Student: How does a binder grip glycine-rich strands, which offer mostly backbone, amid flexible lysines, arginines and glutamines? That is the problem for this 79-residue minibinder against a DHHA1 domain-containing protein from Priestia endophytica.

Target: MIVELTGLLNRPEGELSESVKRLLENVKKLDKELLESNEKILQYEANELLAKSVIKNDTVKIIESFSDRPIQELLKLAKMIADREKRALIFLLSENDNRFQLVCGRGETNKMDMRTLMQESLSLIDGKGGGNKTLAQGGGTASLTKEEFIRNVTNIIAKQIKSKEYTTLD

Starting binder: SSYFSGGGMTEQEKFDRALEINLLRMENKDEEAYEKAKELFEAMVENMTRDEAIEFVENMPPREFYELEEEYLPLFPEN

In silico complex, binder last:
């Protein structure tokens, strides 16, 4: 180990501790810079999705599917969209190695319960998840195609909007 | 199905706490997020095997889980 480290780091044995500390600091710095760069990319993506969206029934629906996107990116993207558009209803799906990772979120003026939406959506794949009224996440085995899953989620959303309209009118 | 059952922490609680950690991180409350993640890992050791913990982290990883993984995964029972 020590002999290999002196060869790999091209440093005398007495300097190994400082070299390892420097490497750890550099890794932390690069990791932070990567995170900041990814966040900027997500900001552009959020703006693009909003620019292509339309208002229908006082709601801006954004239902998107991806591949190989980590849940943290989906959460950030959903939050960025919800912060920019108070009427947003957001459902994001990523298929990662035969699994779905899911996020749903809403803007301030949308009244739909995101925990309820996630729970109903997860039942389609016998999945697990959690969240609150404005943002929820979950996942499960991709036992449906992306297209079938999105079709069913769209129907769930339509039913929840109809239920809210009935309750609000009375 | 959203099955929840006893032990000390339900599946819903694990995912709710993971979401909370991710939200704290998104608000740049890194120290609070780290402490919450540590508390979650400590609770998970009492409630799941190492393979189950790895699967959970892979499906819903707050970033803090990667930083804690080396310290805590050996504490989980195998199978």
């Amino acid at each position: 180990m020590i002999v290999e480290l002196t060869g790999l780091l091209n440093r005398p044995e007495g300097e190994l501790s400082e070299s390892v500390k420097r490497l750890l600091e550099n890794v932390k710095k690069l990791d932070k810079e990567l995170l900041e760069s990814n966040e900027k990319i997500l900001q552009y993506e959020a703006n693009e999705l909003l620019a292509k969206s339309v208002i229908k029934n006082d709601t801006v629906k954004i239902i998107e599917s991806f591949s190989d996107r980590p849940i943290q990116e989906l959460l950030k993207l959903a939050k960025m969209i919800a912060d920019r558009e108070k009427r947003a209803l957001i459902f994001l799906l990523s298929e990662n190695d035969n699994r779905f990772q899911l996020v749903c979120g809403r803007g301030e003026t949308n009244k739909m319960d995101m925990r309820t939406l996630m729970q109903e959506s997860l039942s389609l794949i016998d999945g697990k998840g959690g969240g609150n009224k404005t943002l929820a996440q979950g996942g499960g085995t991709a036992s449906l195609t992306k297209e079938e899953f999105i079709r069913n989620v769209t129907n769930i959303i339509a039913k929840q909007i109809k239920s809210k309209e009935y309750t609000t009118l009375d | 199905s959203s099955y929840f059952s006893g032990g000390g922490m339900t599946e819903q609680e694990k995912f709710d706490r993971a979401l909370e950690i991710n939200l704290l991180r998104m608000e740049n409350k890194d120290e609070e997020a780290y402490e919450k993640a540590k508390e979650l890992f400590e609770a998970m050791v009492e409630n799941m095997t190492r393979d189950e913990a790895i699967e959970f982290v892979e499906n819903m990883p707050p970033r803090e889980f990667y930083e804690l993984e080396e310290e805590y995964l050996p504490l989980f029972p195998e199978n």

Tutor: All structures and outcomes here are predicted from models of the complex, not measured. Each design is compared with the parent sequence, the best so far. Residues are the binder's unless I assign them to the target.

Student: What does p.Leu19Ala + p.Arg63Asn do?

Tutor: Leu19 is in helix 1 and Arg63 in helix 4, with unknown contacts because the starting binder has no reliable placement. The pair gives a predicted loss. Placement stays uncertain, so contacts cannot explain it.

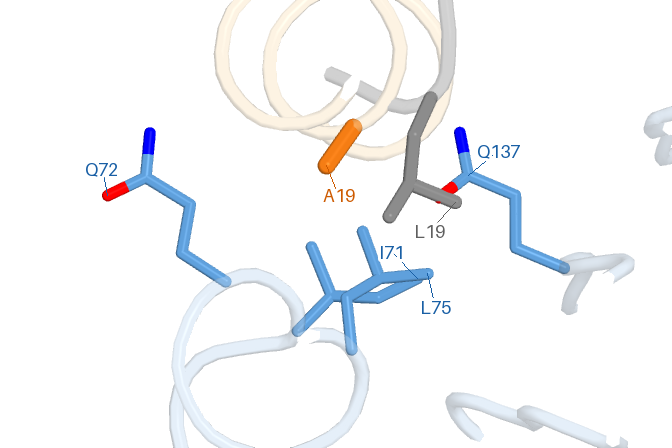
The p.Leu19Ala site, old binder superimposed on the new pose, with the old side chain gray, the new orange, and target residues including Leu75 and Gln137 blue. Here and below, any dashes link polar atoms that lie close in one sampled model; the text goes by what most predictions agree on, which may be fewer bonds.

Student: And p.Leu19His + p.Glu58Lys?

Tutor: Neither Leu19 nor Glu58, in helix 3, has known partners yet. This is a poorer predicted binder, again without a dependable pose. The polar ring and the charge reversal cannot be judged separately.

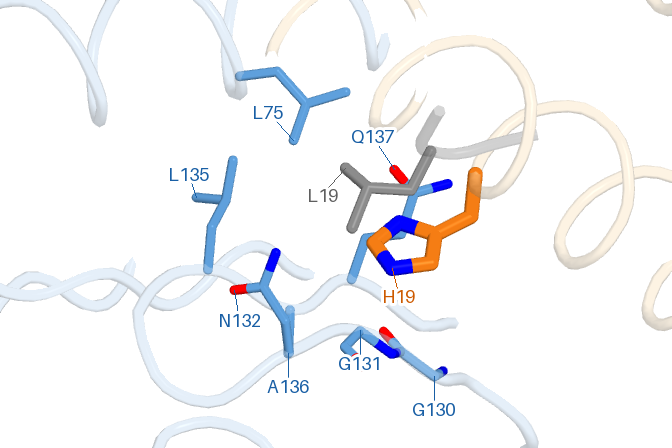
The p.Leu19His site with target Gly131, Leu135 and Gln137.

Student: What about p.Leu19Trp alone?

Tutor: The same unplaced leucine becomes a bulky double ring, which is predicted to impair binding. The docking remains too uncertain to say why.

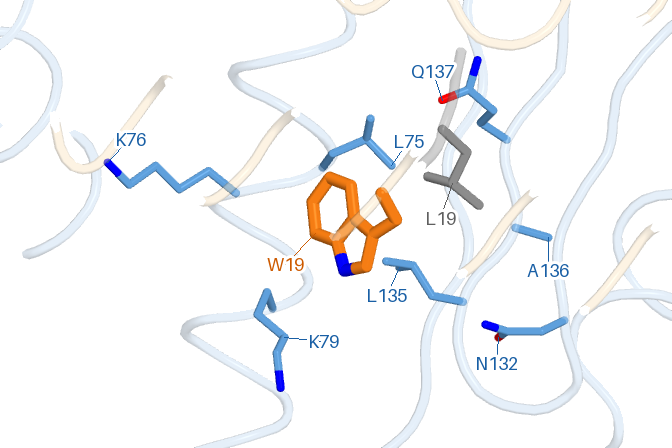
The p.Leu19Trp site with target Leu75, Lys79 and Leu135.

Student: How does p.Phe15Tyr fare?

Tutor: Phe15, in helix 1, has no established contacts. Adding a hydroxyl brings a predicted gain, and this becomes the parent sequence. A credible pose emerges, with Tyr15 against target Lys128 and Gly129. A more polar ring may suit this patch of charge and backbone.

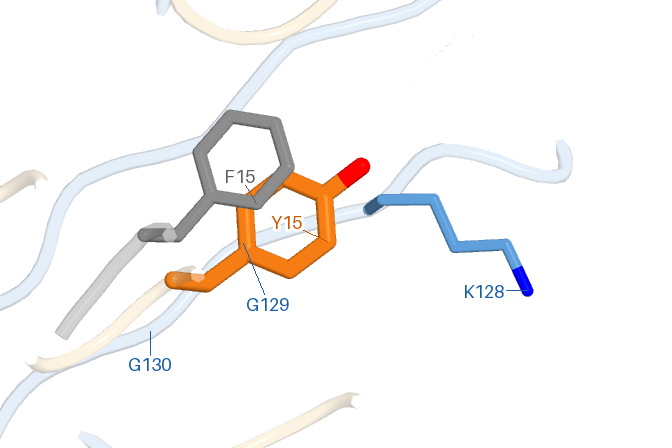
The p.Phe15Tyr site with target Lys128, Gly129 and Gly130.

Student: What of p.Tyr15Glu + p.Arg25Phe + p.Asn59Asp + p.Pro62Phe?

Tutor: Tyr15 has that packing, while Arg25 and loop residue Pro62 graze target Gln72. Asn59 hydrogen-bonds to target Arg99 and rests on target Lys128 and Gly139. The predicted loss is large, and the pose becomes unreliable. Removing the tyrosine ring may contribute, but four mutations share the result.

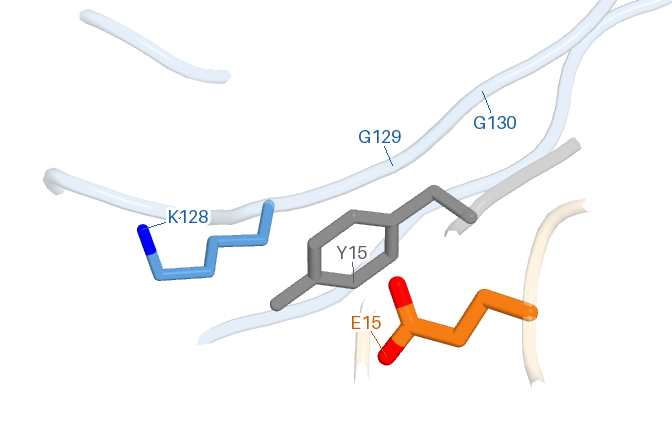
The p.Tyr15Glu site with target Lys128, Gly129 and Gly130.

Student: And p.Glu11Ser + p.Gln12Glu + p.Glu58Tyr + p.Arg63Lys?

Tutor: Glu11 and Glu58 form salt bridges with target Lys128 and Arg99 respectively. Gln12 brushes target Arg115, Gln119 and nearby glycines, and Arg63 has no lasting partner. Predicted binding is about unchanged, so the parent sequence stays. Ser11 hardly reaches target Lys128, Glu12 hydrogen-bonds to target Gln119, and Tyr58 lies against target Arg99. The new contacts may offset the lost bridges.

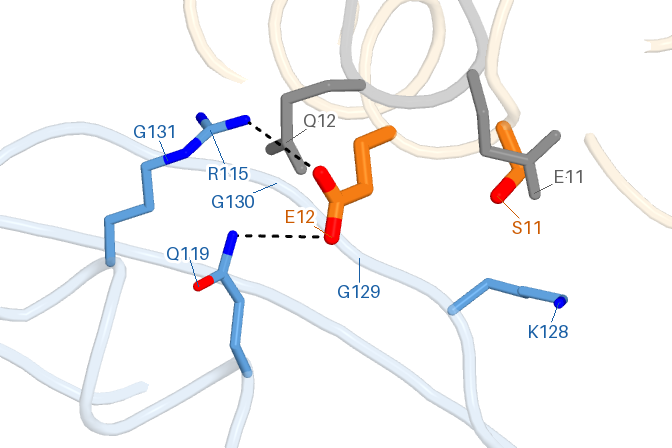
The p.Gln12Glu + p.Glu11Ser sites with target Arg115, Gln119 and Lys128.

Student: What happens with p.Leu19Phe?

Tutor: Leu19 now sits against target Leu75, Gly131, Leu135 and Gln137. Phenylalanine is predicted to improve binding and is kept. It leaves target Leu75 but adds target Gly130, Asn132 and Ala136, although Asp16 loses its salt bridge to target Arg115. A flat ring plausibly covers exposed backbone well. Histidine and tryptophan fare poorly in the starting sequence, so size and polarity probably matter too.

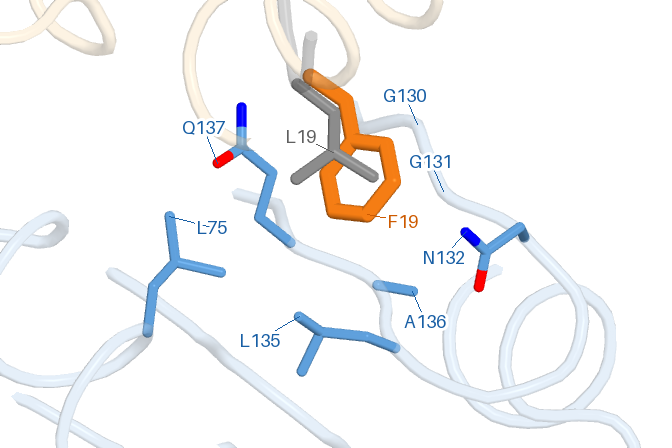
The p.Leu19Phe site with target Gly130, Gly131, Leu135 and Gln137.

Student: And p.Leu24Glu + p.Ala43Val?

Tutor: Leu24 in helix 1 and Ala43 in helix 2 make no persistent target contact. The design is a much poorer predicted binder, with no trustworthy pose. Contacts do not explain this, though a charge replacing leucine might disturb the binder's own fold.

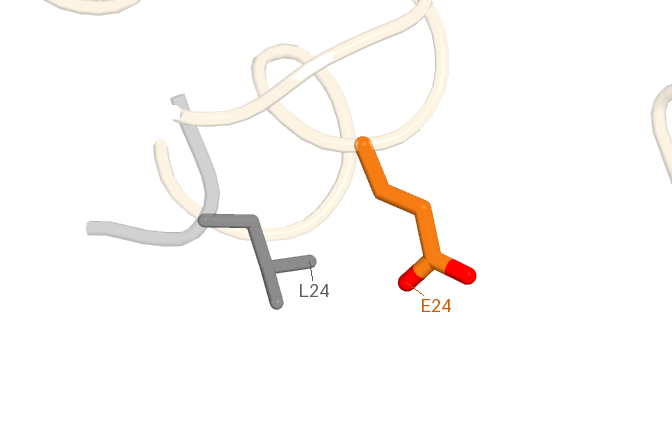
The p.Leu24Glu site, superimposed on the parent sequence's pose, with no target residue near enough to draw.

Student: What about p.Lys14Ile + p.Leu23Ile?

Tutor: Both lie in helix 1, where Lys14 has no stable partner and Leu23 skims target Asn132 and Leu135. This is a better predicted binder, and both mutations carry forward. Ile14 stays off the target, and Ile23 just reaches target Leu135. Elsewhere, Asn22 gains packing on target Gln137, Met26 a backbone hydrogen bond with target Gln72, and Glu55 a salt bridge with target Lys128, while Phe19 leaves target Asn132. The benefit seems indirect, perhaps from altered seating.

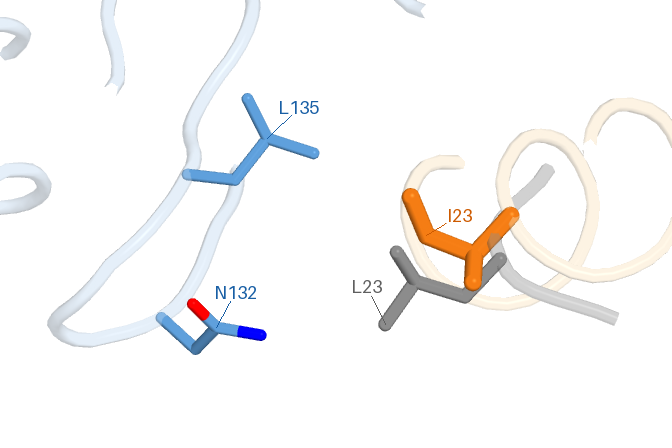
The p.Leu23Ile site with target Asn132 and Leu135.

Student: How about p.Phe19Leu + p.Asn22His + p.Arg25Tyr + p.Met60Leu?

Tutor: Phe19 covers the target's strands, Asn22 hydrogen-bonds to target Gln72 and Gln137, Arg25 grazes the former, and Met60 rests on the latter. Together the mutations give a predicted loss. The pose shifts: Leu19 covers less of the strands, His22 meets target Gln72 and Leu75 without hydrogen bonds, and Tyr25 and Leu60 disengage. Tyr15 and Ile23 gain contacts, but apparently too little to compensate, as the Glu55 and Glu58 salt bridges also go.

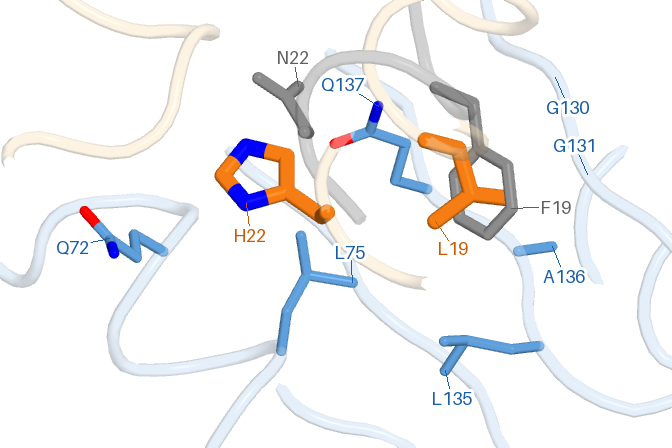
The p.Phe19Leu + p.Asn22His sites with target Gln72, Leu75 and Gln137.

Student: What does p.Tyr15Phe do here?

Tutor: Tyr15 lies on target Lys128 and Gly129. Removing its hydroxyl is predicted to impair binding greatly. Phe15 keeps that packing, but the bridge from Glu55 to target Lys128 disappears. The hydroxyl may help organize this charged neighborhood, though it shows no hydrogen bond to the target.

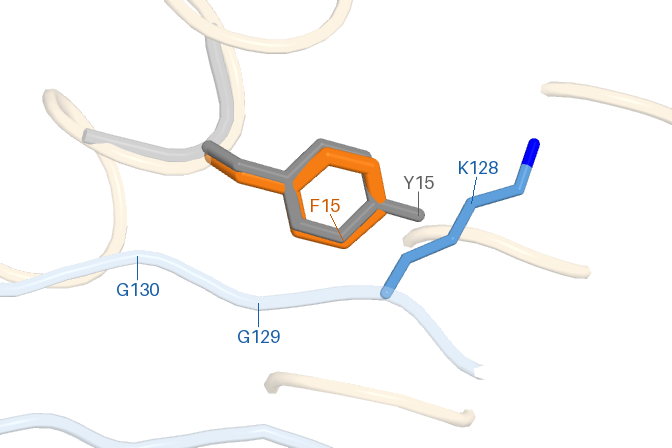
The p.Tyr15Phe site with target Lys128, Gly129 and Gly130.

Student: And p.Tyr15Phe + p.Ala18Gly?

Tutor: Tyr15 packs as before, and Ala18, a helical turn away, has no regular target contact. The design is a poorer predicted binder. The ring stays in contact and the same bridge is lost. Gly18 gains no partner, so contacts leave the milder loss unexplained.

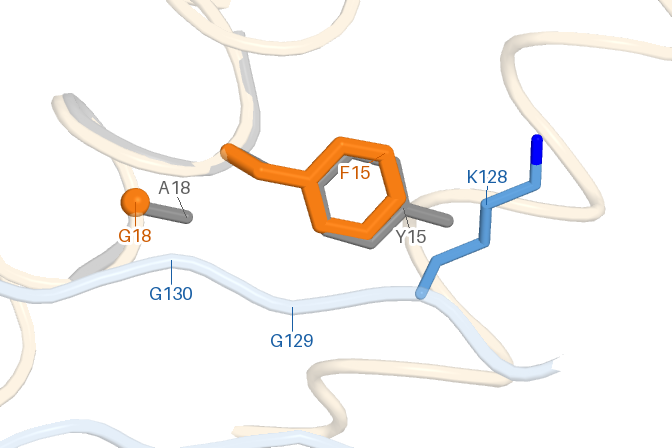
The p.Tyr15Phe + p.Ala18Gly sites with target Lys128, Gly129 and Gly130.

Student: What of p.Tyr15Leu + p.Asp16Gly + p.Asn22Gln + p.Pro61Arg?

Tutor: Besides the Tyr15 packing and Asn22 hydrogen bonds, Asp16 bonds to the backbone of target Gly131, and Pro61 leans on target Gln101. A large predicted loss follows, leaving no reliable placement. Altering so many anchors is probably too much, and glycine may also weaken the helix.

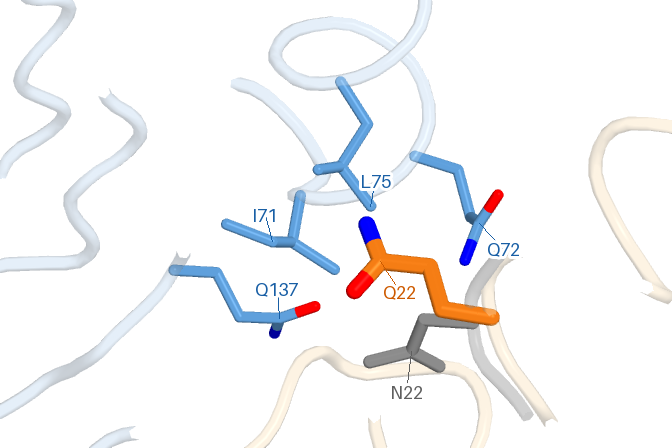
The p.Asn22Gln site, superimposed on the parent sequence's pose, with target Gln72, Leu75 and Gln137.

Student: And p.Gly6Ser + p.Glu20Leu + p.Ala43Val + p.Glu58Asp?

Tutor: Of these, only Glu58 engages the target, through packing and a salt bridge with target Arg99 and a backbone hydrogen bond with target Gln101. The set brings a predicted gain and joins the parent sequence. Asp58 keeps all but the bridge, the other three remain uninvolved, and Asn22 loses a hydrogen bond to target Gln72. Contacts do not account for the gain. Still, tolerance of Val43 here points toward Glu24 in the earlier loss.

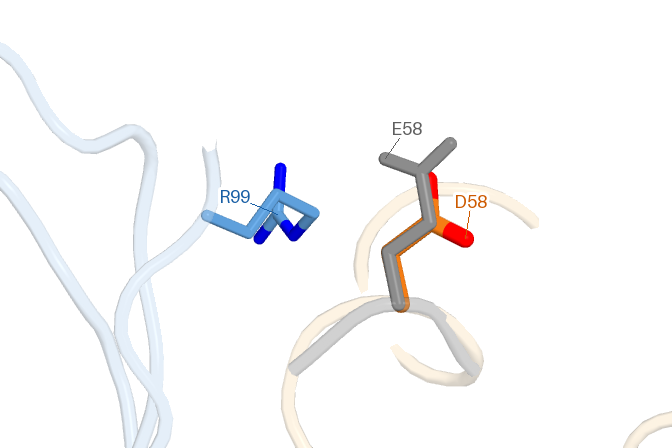
The p.Glu58Asp site with target Arg99.

Student: What happens with p.Glu11Arg + p.Asp58Glu?

Tutor: Glu11 packs and pairs with target Lys128, while Asp58 meets target Arg99 and Gln101. These mutations are predicted to impair binding. Glu58 regains its bridge, but Arg11 disengages, Glu55 stops packing on target Lys128, and Met26 loses its backbone bond. A positive charge near that lysine plausibly costs more than the restored bridge offers.

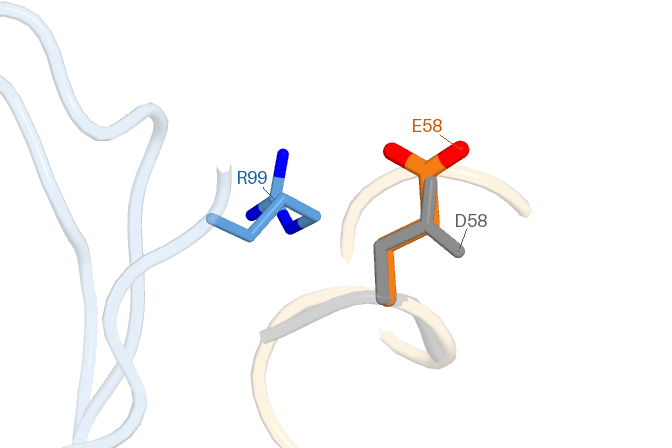
The p.Asp58Glu site with target Arg99.

Student: And p.Tyr3Leu + p.Asn59Asp + p.Met60Phe + p.Pro61Met?

Tutor: Tyr3, in a loop, has no steady partner. Asn59 contacts target Arg99 and Gly139, Met60 target Gln137, and Pro61 target Gln101. Predicted binding holds roughly level, and the parent sequence stays. Asp59 forms a salt bridge with target Arg99, Phe60 spreads over target Lys128, Gly138 and Gly139, and Met61 only brushes target Ile71. Contacts lost by Glu11, Asn22 and Met26 may cancel the additions.

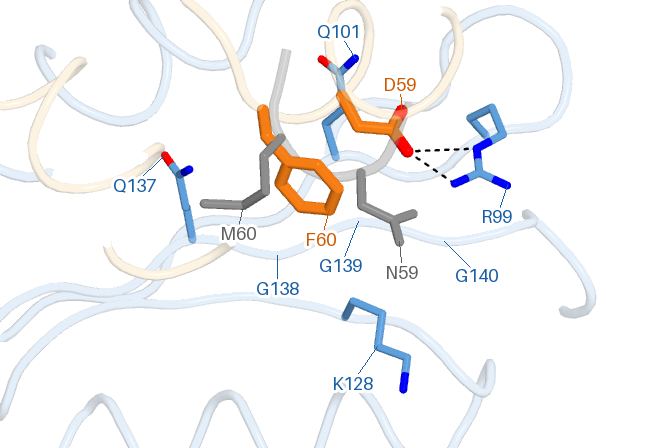
The p.Met60Phe + p.Asn59Asp sites with target Arg99, Lys128, Gln137 and Gly139.

Student: Which design is best overall?

Tutor: The one carrying p.Gly6Ser + p.Lys14Ile + p.Phe15Tyr + p.Leu19Phe + p.Glu20Leu + p.Leu23Ile + p.Ala43Val + p.Glu58Asp. It is a far better predicted binder than the start, with a confidently modelled interface.

Final binder: SSYFSSGGMTEQEIYDRAFLINILRMENKDEEAYEKAKELFEVMVENMTRDEAIEFVDNMPPREFYELEEEYLPLFPEN

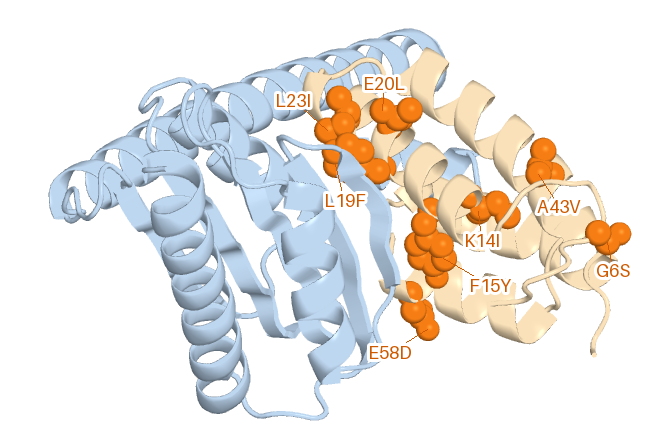
The whole final complex, target pale blue and binder pale orange, with side chains that differ from the start as orange spheres.

Student: So what does this target want?

Tutor: The predictions favor two rings on helix 1: Tyr15, hydroxyl included, on target Lys128 and Gly129, and Phe19 across target Gly130, Gly131 and Leu135 to Gln137. Single mutations support both choices.

The rest is inferred from contacts and combined mutations. Acidic Glu11 and Glu55 pair with target Lys128, and Asp16 with target Arg115. Amides supply hydrogen bonds: Gln12 to the target's Gly129 backbone, Asn22 to target Gln137, and Asn59 to target Arg99. Nonpolar Met26 covers target Leu75, Lys76 and Lys79. Positions 58 to 61, around target Arg99, Gln101 and Gln137, accept some variety.

The predictions disfavor replacing Tyr15 or putting alanine, histidine or tryptophan at position 19 and, less certainly, a positive charge at 11 or an acid at 24.